The binder covers a surface of the Nitrosomonas ATP-dependent zinc protease made of several strands and the loops beside them, where acidic side chains lie among hydrophobic ones. The starting design is an antibody Fv. All complexes described here are computer models, and the binding outcomes drawn from them are predictions, not measurements.

Target: MNLFFKNKFFLCTFFLLAMEINAPAEALDGPSAALEQIDTHKKVISPEEYFWIEGQARFSARIDSGAKSTSIHAIDIEVEDAAESMMDNVGKQVSFTIMNEEGDTWSLSRRISSVTQVRNSQGVEYRYNVPLRLGWNNINKTVDVNLRDRSKMTYKLLIGRDWMNREVVIDLEQ

Starting design: VH: QVQLVQSGAEVKKPGESVKVSCKASGYNVEKYSLHWVRQAPGQGLEWMGWILLADGITQYNEKFKGRVTITADKSTSTAYMELSSLRSEDTAVYYCARLTTFNGYWGQGTTVTVSS VL: DIQMTQSPSSLSASVGDRVTITCKASQNSLISYAWYQQKPGKAPKLLISSGGNLTSGVPSRFSGSGSGTDFTLTISSLQPEDFATYFCQQHYGSPFTFGQGTKVEIK

The predicted pose of the binder on its target:
């Protein structure tokens, strides 16, 4: 049983037994196919775009293919019933206020999905990750977003590969 | 423990200015916004604005139309609220507060009386 | 600006009564809100935060709920220490605004 398929098309000249995995969402190049043609066109995105957090909070975003994960500027970060170790707070509610480049704020609460350890020249910094839905151009995708101080950054939202993968190609000419 | 300690009561005349202080302690003041809220006698609570002590970024209630100025001295962990061109309706208790989803910590309040 | 309209402005009730206070926001969706209790001469005290979560140390007779623009505070069985003024507040977006208050008095 064979099969299949992406941008690299559905190389699978075999179809077959889709036992547990549904047919791949990616391009198909089957030789004998009454198969539904899978649309593999990614949308083109500029290096700088507006994104909507949870469908309402607009941010000017930097689209950064060099970043693995997405991050957002947040203040007033507070964990409900916090333990002293940040790792022990995974699964607890955290409240935070996101602030865009215009100073607009939105106060949200989410369960902490994970903690990222960041080593820099001043030592070790820990950051909470929370699920947020981020939208651009009819694409809405929930990713684990890194809460951090971006007060000195031009862009208060940085879109990493976790959001971009399989969705967009960056147009550097815009 | 979180503490917000405000300056003492003030009596002012119309047209003057008042500057109320709020010294914050017991937490990392650079991580949280600090809010100013007032309450006229027998009235509800009115949000005036906030400041982030780390960098001095502020936001104000437009109602005050530039009469309010919120500042901070990061070295002393102290925020200030100055209200200018005072009117009798500015007679109120003025609070500083650290307001988050799970906690609200308030200063003791500063009574400002504006009378001729 | 999001206006918070609270009702009633006052009510009289007896110990043991169920009390409900309502608050209506002028704009819809994604409301982060709170309920505060205030006694004379004291700063407000947070009772209920966004999502209906009770603040630590607040009795379980207090509950909060909300849908769309409408939010309620319920005291299931009023106690002598509950006679106070209650305020709703939104802190989803600036300026943060408060309801005008509801004074709960002994009947």
């Amino acid at each position: 049983m064979n099969l299949f398929f992406k941008n690299k098309f559905f190389l699978c000249t075999f179809f077959l037994l889709a036992m547990e995995i549904n047919a791949p969402a990616e391009a198909l190049d089957g030789p004998s196919a009454a198969l539904e043609q899978i649309d593999t066109h990614k949308k083109v995105i500029s290096p700088e775009e507006y994104f909507w957090i949870e469908g309402q909070a607009r941010f000017s975003a930097r689209i950064d293919s060099g970043a693995k994960s997405t991050s957002i500027h947040a203040i007033d970060i507070e964990v409900e019933d916090a333990a002293e170790s940040m790792m022990d707070n995974v699964g607890k509610q955290v409240s935070f206020t996101i602030m865009n480049e215009e100073g607009d704020t939105w106060s949200l609460s989410r369960r902490i999905s994970s903690v990222t350890q960041v080593r820099n020249s001043q030592g070790v910094e820990y950051r909470y990750n929370v699920p947020l839905r981020l939208g651009w151009n009819n694409i809405n995708k929930t990713v684990d977003v890194n809460l951090r101080d971006r007060s000195k950054m031009t862009y208060k939202l940085l879109i990493g590969r976790d959001w971009m993968n399989r969705e967009v190609v960056i147009d550097l000419e815009q | 423990q979180v503490q917000l300690v405000q300056s003492g009561a003030e009596v002012k005349k119309p047209g003057e200015s008042v500057k109320v202080s709020c010294k914050a302690s017991g937490y990392n003041v650079e991580k949280y916004s600090l809010h100013w809220v007032r309450q006229a006698p027998g009235q509800g609570l009115e949000w005036m604005g906030w400041i982030l002590l780390a960098d001095g970024i502020t936001q104000y209630n437009e109602k005050f139309k530039g009469r309010v100025t919120i500042t901070a001295d990061k070295s002393t962990s102290t925020a200030y609220m100055e209200l200018s061109s005072l009117r009798s309706e500015d007679t109120a208790v003025y609070y500083c507060a650290r307001l988050t989803t799970f906690n609200g910590y308030w200063g003791q309040g500063t009574t400002v009386t504006v009378s001729s | 600006d999001i206006q918070m309209t609270q009702s009633p402005s006052s009510l009289s009730a007896s110990v043991g009564d169920r009390v409900t206070i309502t608050c209506k926001a002028s704009q819809n969706s994604l409301i982060s809100y709170a309920w505060y209790q205030q006694k004379p001469g004291k700063a407000p005290k947070l009772l209920i935060s966004s999502g209906g979560n009770l603040t630590s140390g607040v009795p379980s007779r207090f509950s909060g709920s909300g849908s769309g623009t409408d939010f309620t505070l319920t005291i299931s069985s009023l106690q002598p220490e509950d006679f106070a003024t209650y305020f709703c507040q939104q802190h989803y977006g600036s300026p943060f605004t408060f309801g005008q208050g509801t004074k709960v008095e002994i009947k």

Numbering runs sequentially along each chain rather than by an antibody scheme, and residues without a chain label belong to the target. Initially the heavy chain engages D76 to E80, Q93 to S95, M99 and T105, while the light chain meets E54, Q56, W106 and S107. Each step mutates the baseline, the best design so far.

The first step changes heavy-chain T to S at position 100 and F to Y at position 102. The threonine hydrogen-bonds to E78, and the phenylalanine lies across E78 to E80 and Q93 to S95. Predicted binding is essentially unchanged, so the baseline stays. Serine keeps the E78 bond and tyrosine adds one to S109, perhaps offsetting reduced packing and the lost salt bridge between heavy-chain R98 and E78.

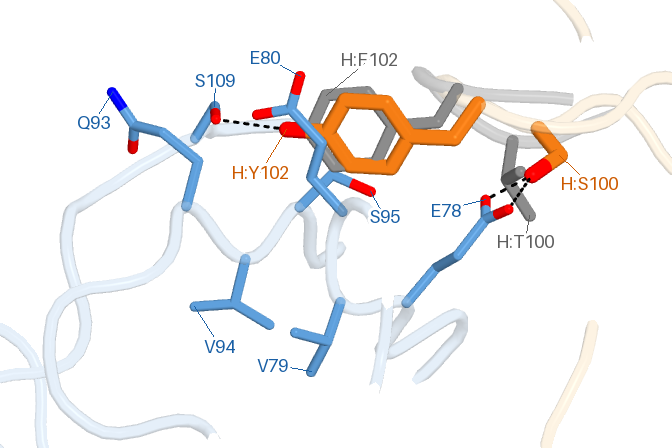
Heavy-chain T to S at 100 and F to Y at 102 near E78, S95 and S109, with old side chains gray, new ones orange and target residues blue. The close-ups each come from a single predicted structure, whose polar contacts are dashed; the text goes by what most predictions agree on, which may be fewer bonds.

Next come light-chain S to Y at position 32 and Y to H at position 92. The serine bonds to the S107 backbone, while the tyrosine bonds to Q56 and rests against W106. The pair scores far below the baseline and is dropped. The model finds no reliable pose, leaving the cause unresolved.

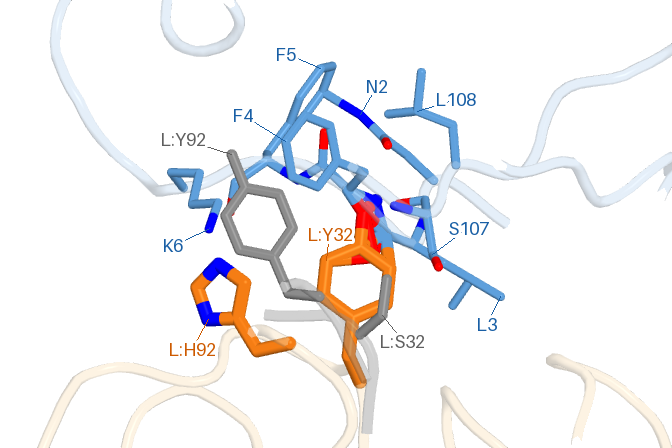
Light-chain S to Y at 32 and Y to H at 92, with target residues N2 to K6, S107 and L108.

Light-chain S to F at position 29 is tried with S to D at position 32. These serines graze Q56 and bond to the S107 backbone, respectively. The modelled interaction is about as strong as before, and neither mutation is kept. Phenylalanine finds no stable partner, while aspartate meets L108 and bonds to the S109 backbone, apparently an even trade.

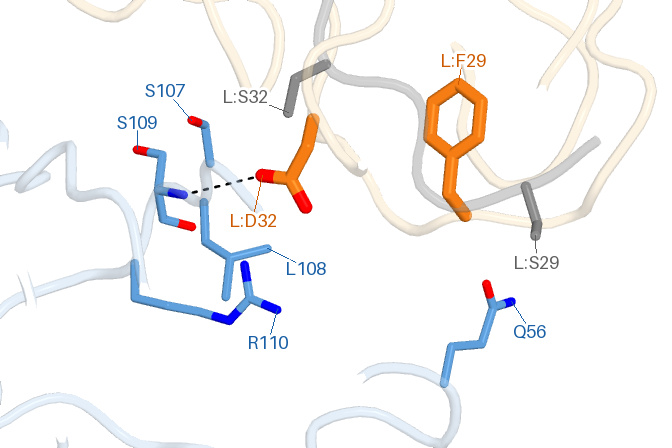
Light-chain S to F at 29 and S to D at 32, with Q56 and S107 to R110.

The following step makes heavy-chain D to Y at position 55 and T to H at position 101. The aspartate only brushes S151, and the threonine sits against S95. This design is a better predicted binder and becomes the baseline. Tyrosine bonds to D149 and covers S151 and K152, while histidine reaches from S95 to S107, L108 and S109, adding hydrogen bonds. Both probably fill unused space, and removing an acid near D149 may also help.

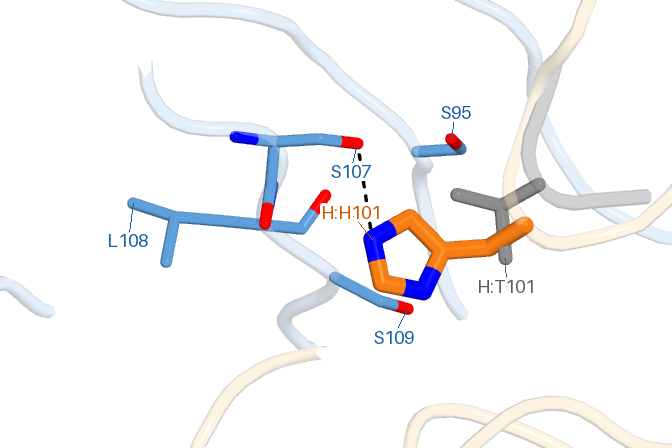
Heavy-chain T to H at 101, with S95, S107, L108 and S109.

Heavy-chain Y to R at position 32 and Y to S at position 55 are combined with light-chain S to Y at position 94. The first tyrosine contacts D76 and the I77 backbone, the second spans D149 to K152, and the serine bonds to the T105 backbone. Predicted binding is sharply reduced, and the baseline stands. Without a dependable pose, no single mutation can be blamed.

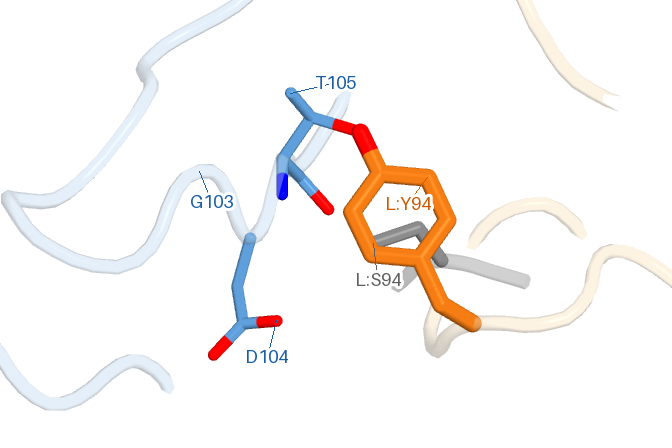
Light-chain S to Y at 94, overlaid on the earlier design's pose, with G103, D104 and T105.

Heavy-chain Y to T at position 32, which replaces the ring on D76, is paired with light-chain F to Y at position 96, where phenylalanine skims T105. The combination is computed to be unfavorable and is set aside. The new tyrosine bonds to T105, but threonine hardly reaches D76 and loses the I77 bond. The lost ring contacts likely outweigh the gain.

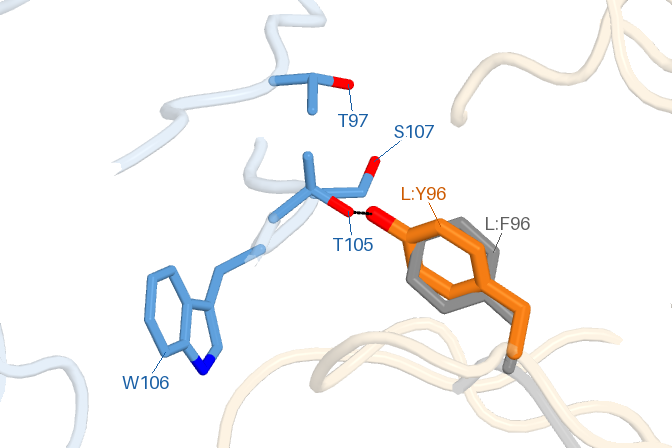
Light-chain F to Y at 96, with T97, T105, W106 and S107.

Another step introduces heavy-chain L to I at position 52 and T to I at position 100. The leucine touches I75, and the threonine bonds to E78. The result scores below the baseline and is not kept. Position 52 still meets I75, but isoleucine at 100 has no hydroxyl to offer E78, and nearby bonds to D76 and I77 disappear. A nonpolar side chain probably suits this acidic spot poorly.

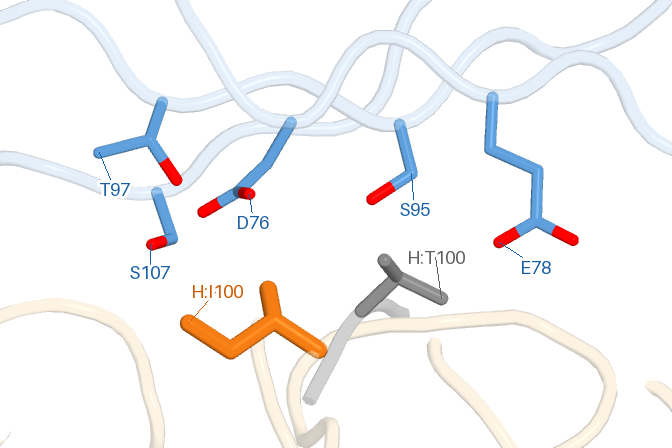
Heavy-chain T to I at 100, with D76, E78, S95, T97 and S107.

Heavy-chain T to Y at position 100 again replaces that partner of E78, alongside light-chain G to H at position 51, which has no consistent target contact. The modelled interaction gets weaker, leaving the baseline in place. Histidine reaches S109, but tyrosine lies against D76 instead of bonding to E78, and the heavy-chain R98 salt bridge goes too. A hydroxyl here seems useful only on a short side chain.

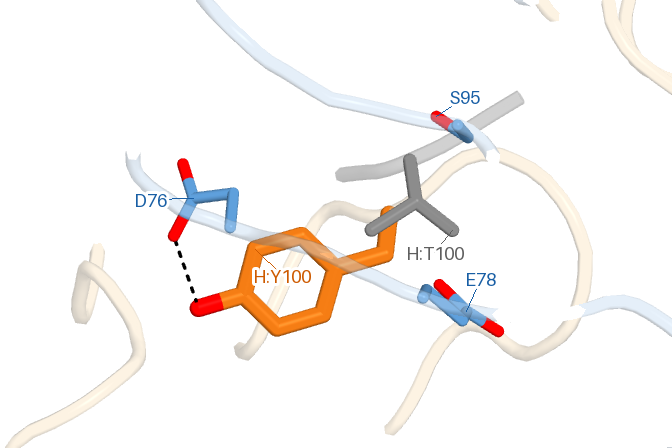
Heavy-chain T to Y at 100, with D76, E78 and S95.

Heavy-chain Y to G at position 32 comes with light-chain Y to N at position 92. The former ring contacts D76 and I77, and the latter Q56, W106 and L108. The variant is a poorer predicted binder and is discarded. Glycine scarcely touches D76, asparagine makes only a backbone bond to W106, and the pose shifts. The rings may help seat the antibody.

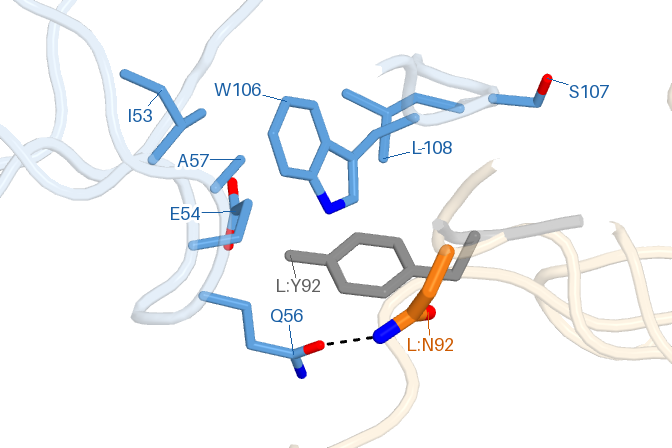
Light-chain Y to N at 92, with E54, Q56, W106 and L108.

Heavy-chain S to G at position 33 and Y to F at position 55 accompany light-chain S to N at position 94. The original residues hydrogen-bond to D76, D149 and the T105 backbone, respectively. Predicted binding is reduced, so none is retained. Glycine keeps only the backbone bond to D76, phenylalanine lets go of D149, and asparagine bonds to G103 and T105. Depriving both aspartates of hydroxyl partners is a plausible cause.

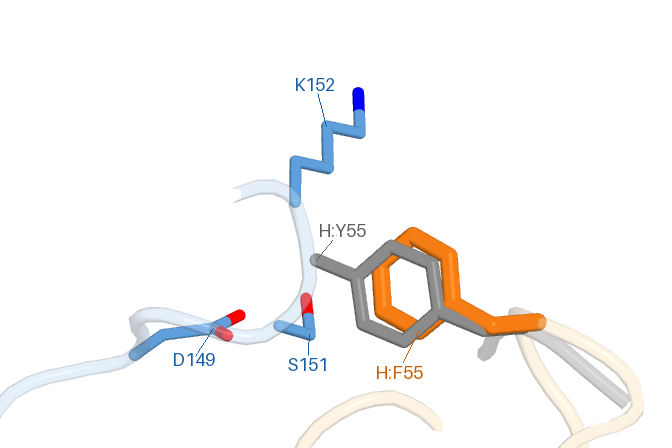
Heavy-chain Y to F at 55, with D149, S151 and K152.

Heavy-chain F to Y at position 102 and N to D at position 103 are joined by light-chain S to T at position 32. The phenylalanine lies over E78 to E80 and Q93 to S95, the asparagine bonds to E78, and the serine bonds to the S107 backbone. The set is computed to be strongly unfavorable and is dropped. Threonine preserves its bond, and tyrosine at 102 was tolerated earlier. Suspicion therefore falls on the aspartate, which puts a negative charge beside E78.

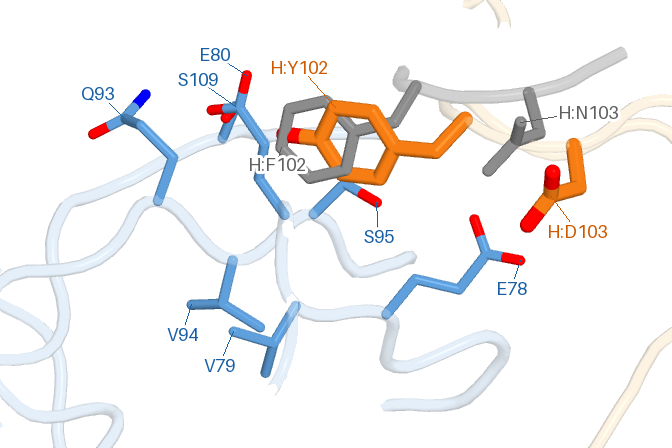
Heavy-chain F to Y at 102 and N to D at 103, with E78 to E80 and Q93 to S95.

The next step makes heavy-chain L to Y at position 52, with light-chain L to I at position 30 and I to S at position 31. The heavy-chain leucine touches I75, the light-chain leucine now lacks a steady contact, and the isoleucine meets E54 and L108. Predicted binding is improved, and all three enter the baseline. The new tyrosine keeps I75 and takes over the D149 bond from heavy-chain Y55. Serving both a hydrophobic and an acidic neighbor may explain the gain, though the light-chain mutations, which make little contact here, could contribute.

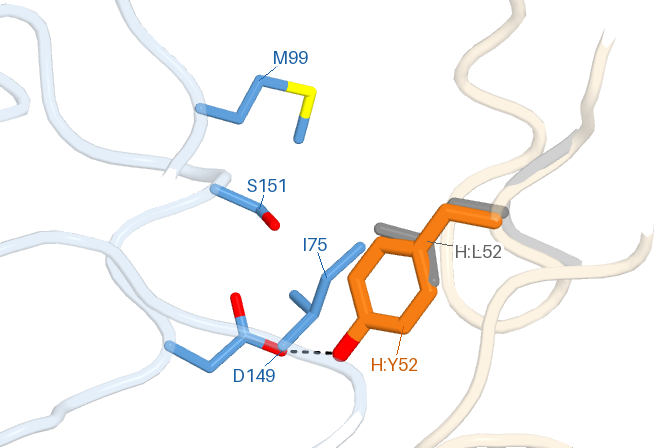
Heavy-chain L to Y at 52, with I75, M99, D149 and S151.

Heavy-chain Y to F at position 32 is tried with light-chain S to W at position 32. The tyrosine lies on D76 and bonds to the I77 backbone, and the serine bonds to the S107 backbone. The design scores above the baseline and replaces it. Phenylalanine spreads over D76, I77 and E78, while tryptophan covers S107 and L108 and pairs its backbone with that of S107. Broader packing probably compensates for the bonds heavy-chain H101 loses to that strand.

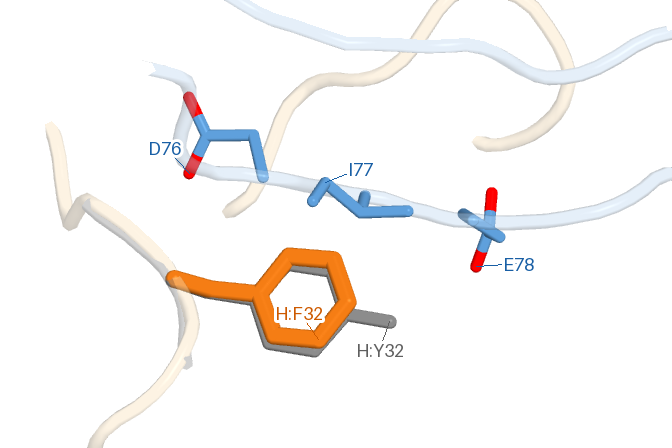
Heavy-chain Y to F at 32, with D76, I77 and E78.

Heavy-chain R to E at position 98 is combined with light-chain Y to K at position 92. The arginine forms the salt bridge with E78, and the tyrosine rests on Q56. The modelled interaction gets much weaker, and the baseline holds. Glutamate makes no lasting contact, lysine only grazes Q56, T105 and W106, and backbone bonds to Q56, S95 and S107 vanish. The bridge was lost earlier without a net penalty, so the added negative charge or the missing ring likely matters.

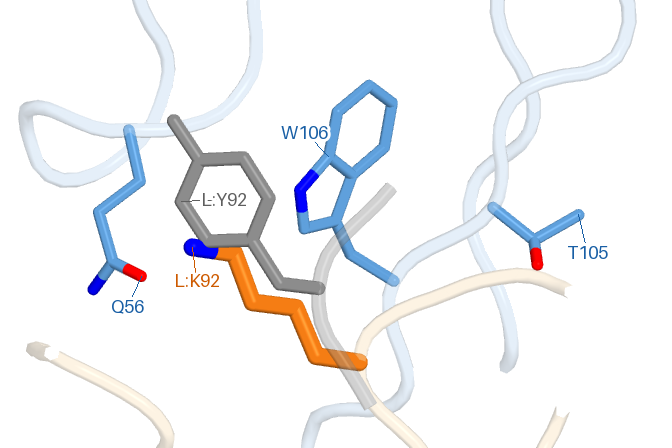
Light-chain Y to K at 92, with Q56, T105 and W106.

The best design carries heavy-chain F32, Y52, Y55 and H101 and light-chain I30, S31 and W32. It is a far better predicted binder than the start, with a confidently modelled interface. In this complex light-chain I30 does meet E54, Q56, W106 and L108, and light-chain S31 bonds to the S107 backbone.

Final design: VH: QVQLVQSGAEVKKPGESVKVSCKASGYNVEKFSLHWVRQAPGQGLEWMGWIYLAYGITQYNEKFKGRVTITADKSTSTAYMELSSLRSEDTAVYYCARLTHFNGYWGQGTTVTVSS VL: DIQMTQSPSSLSASVGDRVTITCKASQNSISWYAWYQQKPGKAPKLLISSGGNLTSGVPSRFSGSGSGTDFTLTISSLQPEDFATYFCQQHYGSPFTFGQGTKVEIK

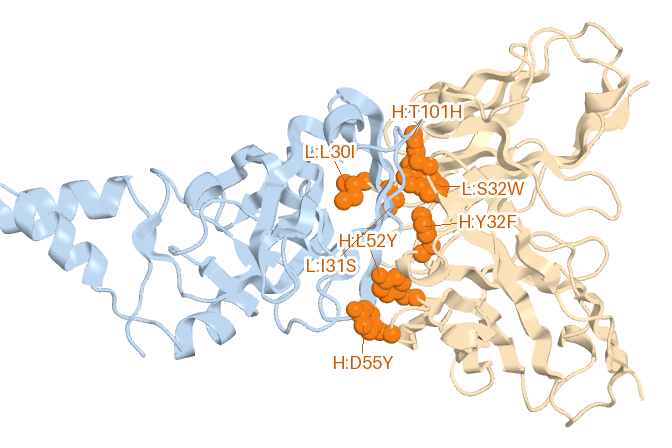
The whole final complex, with the target pale blue, the binder pale orange and side chains that differ from the start as orange spheres.

The predictions favor hydrogen-bond donors and aromatic rings around this target's acidic patch, although every mutation was tested in combination. D76 and E78 are best served by small hydroxyl residues at heavy-chain 33 and 100, arginine at 98 and asparagine at 103. Rings are favored at heavy-chain 32, where the hydroxyl appears dispensable, and at 102, with histidine at 101 against S95. Tyrosines at heavy-chain 52 and 55 cover I75, D149, S151 and K152, with a hydroxyl reaching D149.

On the light-chain side, the models favor backbone pairing with T105 and S107, tryptophan at 32 over S107 and L108, and tyrosine at 92 against Q56. They argue against acids near E78, bulky or nonpolar residues at heavy-chain 100, small residues at heavy-chain 32, and replacing light-chain Y92, since every design that did so has weaker predicted binding.